Scientist: The target is the flagellar assembly factor FliW from Carboxydothermus hydrogenoformans: MFILRLFSPAFGEIEADESQIFSFPEGLPGFSHLKKFLLIRHRDNSPFFFLIAIDEPEIYFILIEPSRLLADYHVELSCEQQGLLHLSEETPVLSLNIVRIPPEAKEMIINLKAPVVFNLQEKIARQIILDADYPVRYPIPLSKVKEKADAGTK

The starting antibody Fv is: VH: QVQLVQPGAEVKKPGTSVKLSCKASGGTFSNYAMHWVRQAPGQGLEWIGEIIPIFGTANYNQKFQGRATLTVDKSTSTAYMELSSLRSEDTAVYYCAREEYYYGLGSYYGMDVWGQGTLLTVSS VL: DIVMTQSPDSLAMSLGERVTLNCKASQSVDSYVSWYQQKPGQSPKLLIYDASNRATGVPDRFSGSGSATDFTLTISSVQAEDVADYHCQQYYSTPWTFGQGTKLEIK

What does the site look like?

Colleague: All structures and binding outcomes here are computed predictions, not assay results. Numbering runs sequentially along each chain; antibody residues carry VH or VL, and unprefixed residues are FliW's.

FliW's R137 forms salt bridges with VH E50 and VH E99, and R100 with VL D50. VH F55 rests on A114, Q127, I129 and V136, and VH L105 on Y60 and I62. VL D30 and VL Y32 hydrogen-bond to the E107 backbone. This design is our first template, the running best against which variants are compared.

Scientist: What about VH E to T at position 100, L to S at 105 and Y to T at 108?

Colleague: Predicted binding is about the same, so the template stays. VH S105 loses leucine's contact with I62 but hydrogen-bonds to the E58 and Y60 backbones, perhaps an even trade. The other two positions make no lasting contact before or after.

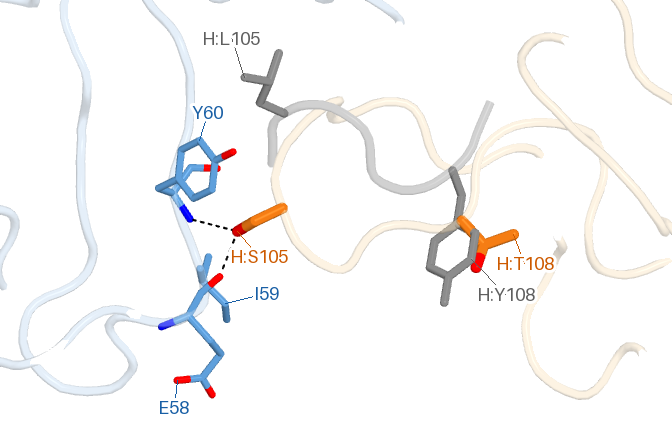
VH L105S and Y108T, with FliW's E58, I59 and Y60 and the old binder overlaid on the new pose; old side chains are gray, new ones orange and target residues blue. These views use one predicted model apiece and draw its polar contacts as dashes; some don't hold up in repeat predictions, and the text doesn't count them.

Scientist: And VH L to S at position 105, with VL S to D at 93 and T to Y at 94?

Colleague: The modelled interaction hardly changes. VH S105 keeps Y60 but loses I62. Neither VL position engaged FliW before, and now VL Y94 merely grazes R137.

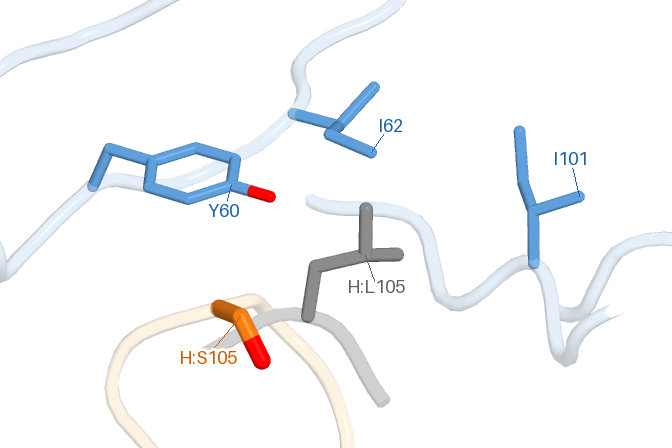
VH L105S with FliW's Y60, I62 and I101.

Scientist: Suppose VH takes Y to W at position 101 and L to S at 105?

Colleague: That is an equivalent predicted binder. VH Y101 hydrogen-bonds to N111 and lies against V136, whereas tryptophan only brushes N111 and Q127. VH S105 trades I62 for a hydrogen bond to the E58 backbone. New contacts from VL Y32 and VL Y91 to R100 may offset the losses.

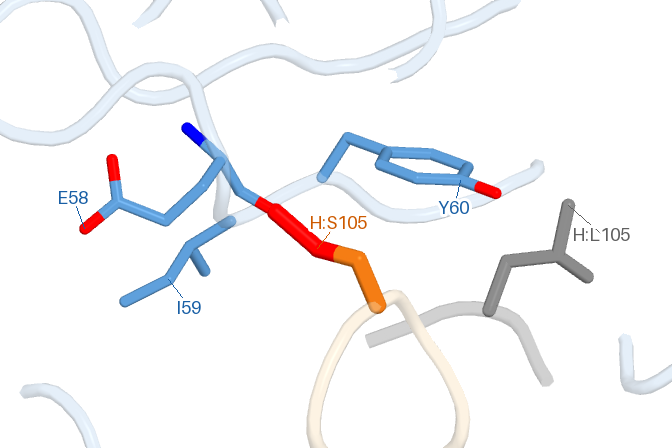
VH L105S near FliW's E58, I59 and Y60, with the old binder overlaid on the new pose.

Scientist: How about VH G to A at position 104 and L to P at 105?

Colleague: The pair is predicted to stabilize the complex, and this becomes the template. VH A104 lightly touches F61 as well as Y60, and VH P105 keeps leucine's contacts with Y60 and I62. VH Y103 takes over I98 from VH Y102, which also loses its Q127 hydrogen bond. Both new residues restrict backbone motion, so they may steady CDR-H3.

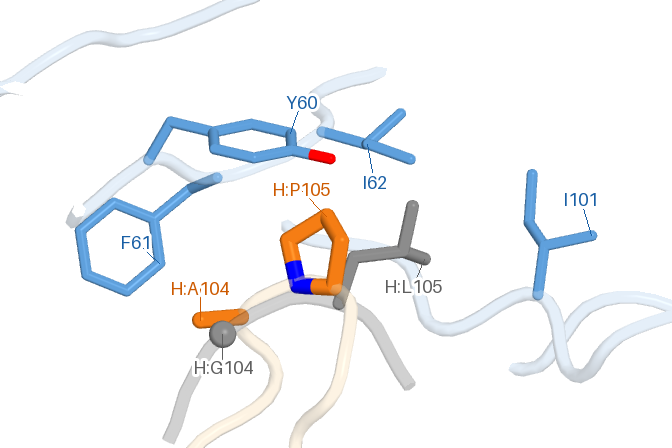
VH G104A and L105P with FliW's Y60, F61 and I62.

Scientist: What of VH G to D at position 56, A to G at 104 and P to S at 105?

Colleague: It is a far poorer predicted binder and is dropped. In the template, VH G56 makes no steady contact, while the other two sit by Y60. The variant cannot be placed reliably, so contacts cannot explain the loss.

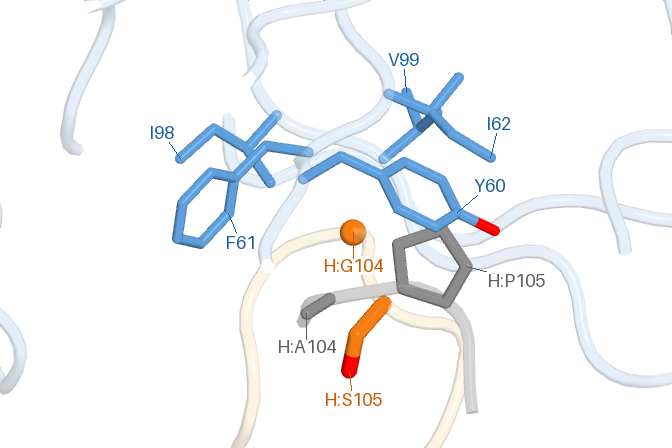
VH A104G and P105S with FliW's Y60, F61, I62, I98 and V99.

Scientist: And VH P to S at position 105 alone?

Colleague: It is expected neither to help nor to hurt, so proline stays. Serine gives up I62 for hydrogen bonds to the E58 and Y60 backbones. Proline thus seems dispensable, hinting that VH A104 matters in the earlier gain.

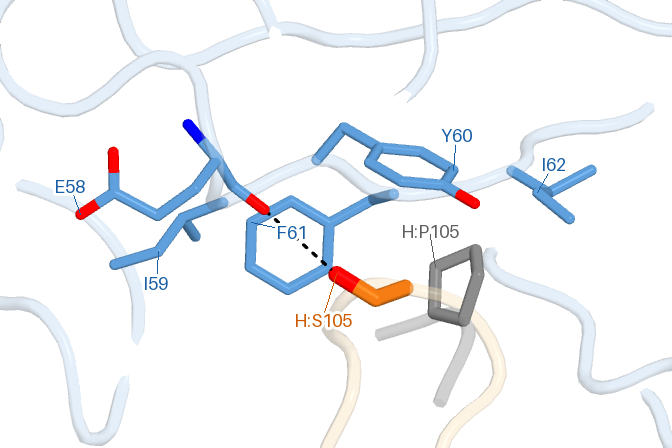
VH P105S with FliW's E58 through I62.

Scientist: What if VH P to S at position 105 comes with VL S to R at 31?

Colleague: Predicted binding stays level. VL R31 turns glancing contacts into a hydrogen bond to the P103 backbone and packing against E104 and A105. However, VH S105 touches F61 instead of Y60 and I62, and VH F55 loses A114 and I129, possibly cancelling any benefit.

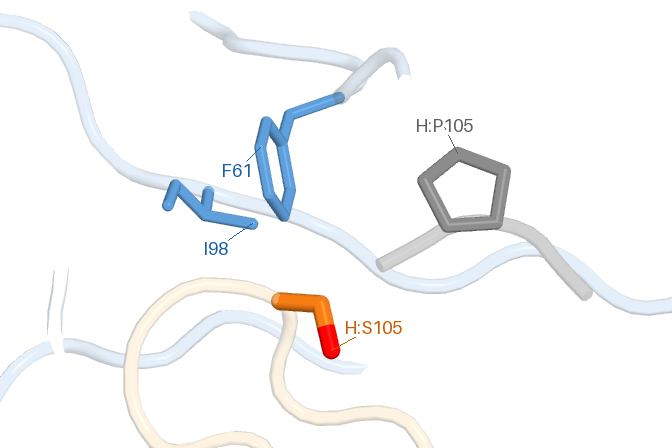
VH P105S near FliW's F61 and I98, with the old binder overlaid on the new pose.

Scientist: How about VH A to G at position 104, P to S at 105 and G to Y at 110?

Colleague: This is predicted to destabilize the complex severely, so the template stands. VH G110 has no lasting target contact, and the variant gives no trustworthy pose to inspect. Both large losses remove alanine and proline together, perhaps loosening the loop. Yet earlier variants tolerate VH G104 with VH S105, so the mutations at VH 56 and 110 may contribute.

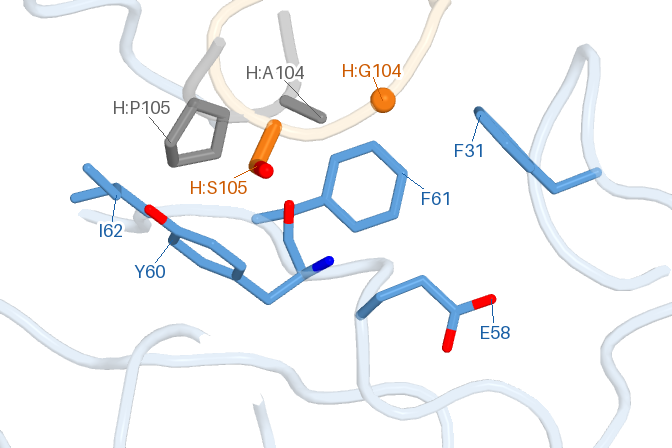
VH A104G and P105S with FliW's F31, E58, Y60, F61 and I62.

Scientist: What does VH I to M at position 54 do?

Colleague: It leaves the modelled interaction much as it is. Either hydrophobic side chain rests against P29, and isoleucine is retained.

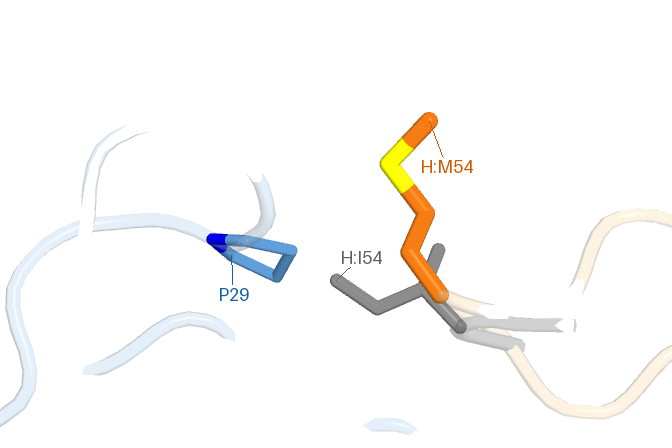
VH I54M with FliW's P29.

Scientist: And VH N to D at position 31 with Y to T at 108?

Colleague: The modelled interaction gets stronger, and both mutations enter the template. Where VH N31 only skims G30, aspartate settles against it and hydrogen-bonds to its backbone. VH 108 has no steady contact either way. A carboxylate is a good acceptor for a backbone amide, a plausible explanation, though neither mutation is tested alone.

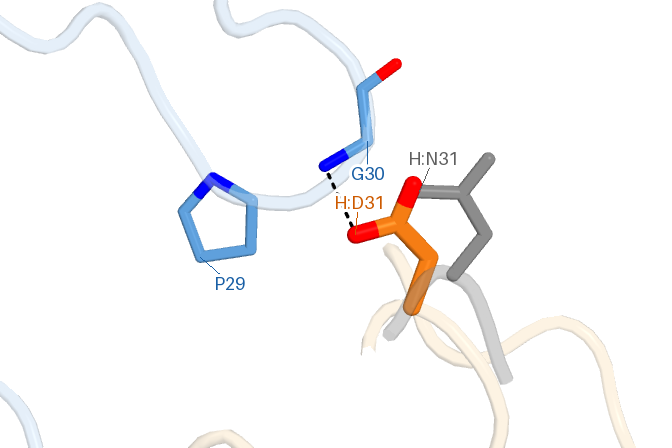
VH N31D with FliW's P29 and G30.

Scientist: What about VH F to Y at position 55, Y to M at 101 and Y to W at 103?

Colleague: This is a far better predicted binder and the new template. VH Y103 contacts only R100, while tryptophan spreads across I98, V99, R100, I109, I110, N111 and R137. Its broad ring probably suits this mix of aliphatic and arginine side chains. VH Y55 keeps A114, I129 and V136, adding K113 and a hydrogen bond to N111. VH M101 loses tyrosine's hydrogen bond to the V136 backbone and only grazes V136 and R137. The tryptophan is the most visible change, but the gain belongs to the three together.

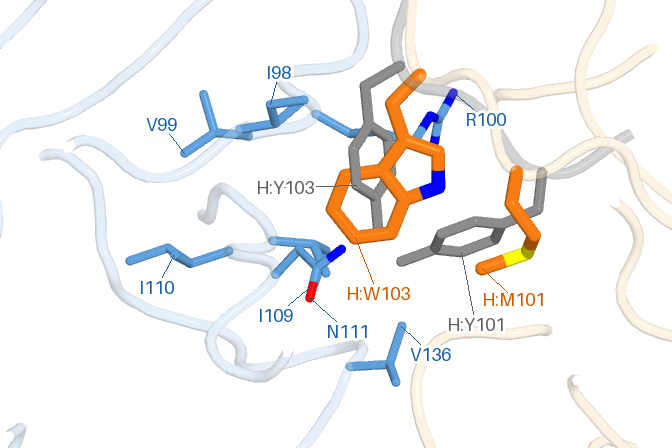
VH Y103W and Y101M with FliW's I98 through R100, I109 through N111, and V136.

Scientist: And VH Y to W at position 109?

Colleague: Predicted binding is essentially unchanged, so tyrosine stays. Tryptophan keeps R100 and adds I109, but VH D31 loses its G30 hydrogen bond and VH Y102 loses F31, which may balance the extra packing.

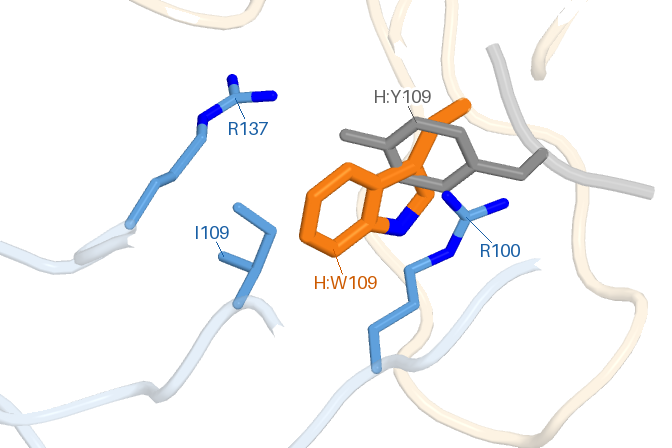
VH Y109W with FliW's R100, I109 and R137.

Scientist: Suppose VH P to S at position 105 joins VL S to R at 93?

Colleague: The expected effect is negligible, and neither is kept. VH S105 again swaps I62 for backbone hydrogen bonds. VL 93, previously unengaged, forms a salt bridge with E107 and touches P139, while R100 switches partners from VL D50 to VH E99. The added bridge may only repay the cost of shedding water.

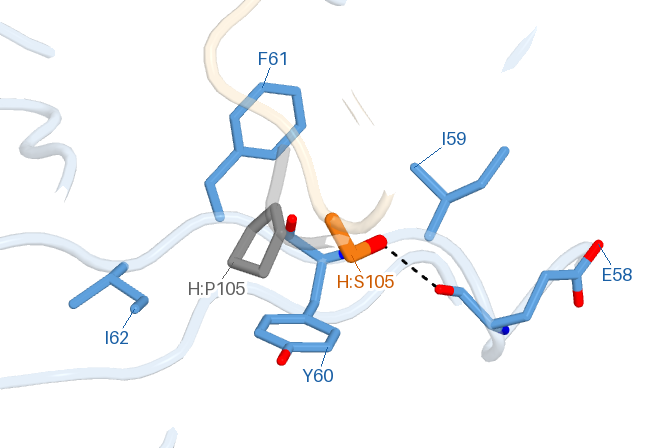
VH P105S with FliW's E58 through I62.

Scientist: What about VL S to F at position 31?

Colleague: It is expected to hurt, though with some doubt, so serine stays. Phenylalanine keeps A105 and adds E104. The contacts show no clear cause, but a hydrophobic ring may suit this charged loop less than serine or arginine does.

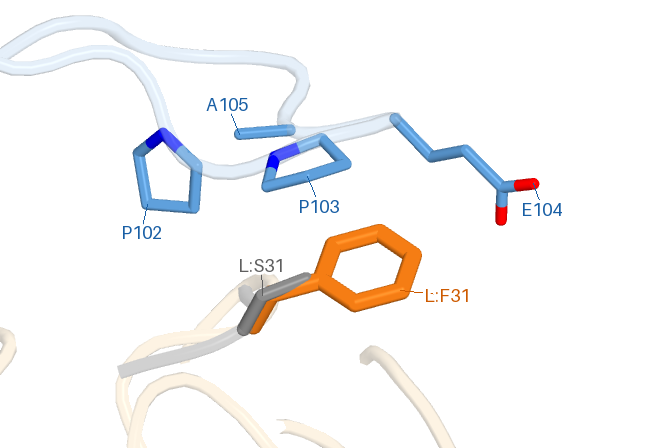
VL S31F with FliW's P102 through A105.

Scientist: Which design comes out best overall?

Colleague: The one carrying VH N31D, F55Y, Y101M, Y103W, G104A, L105P and Y108T, with VL unchanged. It is a far better predicted binder than the start, with a confidently modelled interface.

Its sequence is: VH: QVQLVQPGAEVKKPGTSVKLSCKASGGTFSDYAMHWVRQAPGQGLEWIGEIIPIYGTANYNQKFQGRATLTVDKSTSTAYMELSSLRSEDTAVYYCAREEMYWAPGSTYGMDVWGQGTLLTVSS VL: DIVMTQSPDSLAMSLGERVTLNCKASQSVDSYVSWYQQKPGQSPKLLIYDASNRATGVPDRFSGSGSATDFTLTISSVQAEDVADYHCQQYYSTPWTFGQGTKLEIK

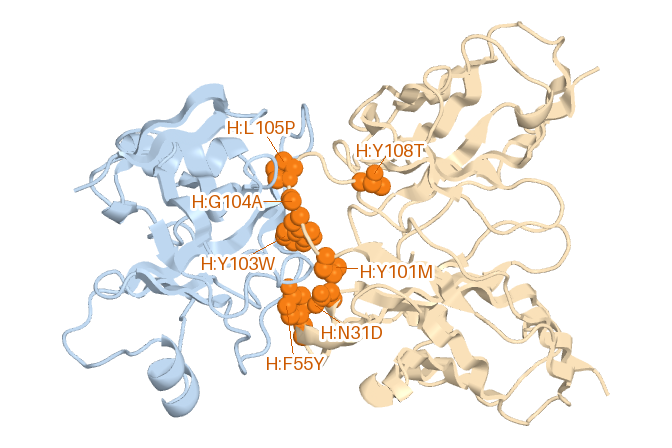
The whole final complex, with FliW pale blue, the antibody pale orange and side chains that differ from the start as orange spheres.

Scientist: So what does FliW want from a binder?

Colleague: The predictions favor aromatics over its strands: tryptophan at VH 103 across I98 and I109, and tyrosine at VH 55 reaching N111, both introduced alongside methionine at VH 101. They favor an acceptor such as aspartate at VH 31 for the G30 backbone, and alanine at VH 104 with proline or serine at VH 105 beside Y60. Acidic VH E50, VH E99 and VL D50 pair with R137 and R100, while VL D30, VL Y32 and VL Y92 hold the region around E107, though none of these is varied.

Larger side chains at VH 109 and extra arginines in VL bring no predicted gain. The predictions argue against combining VH G104 and VH S105 with aspartate at VH 56 or tyrosine at VH 110, and probably against phenylalanine at VL 31.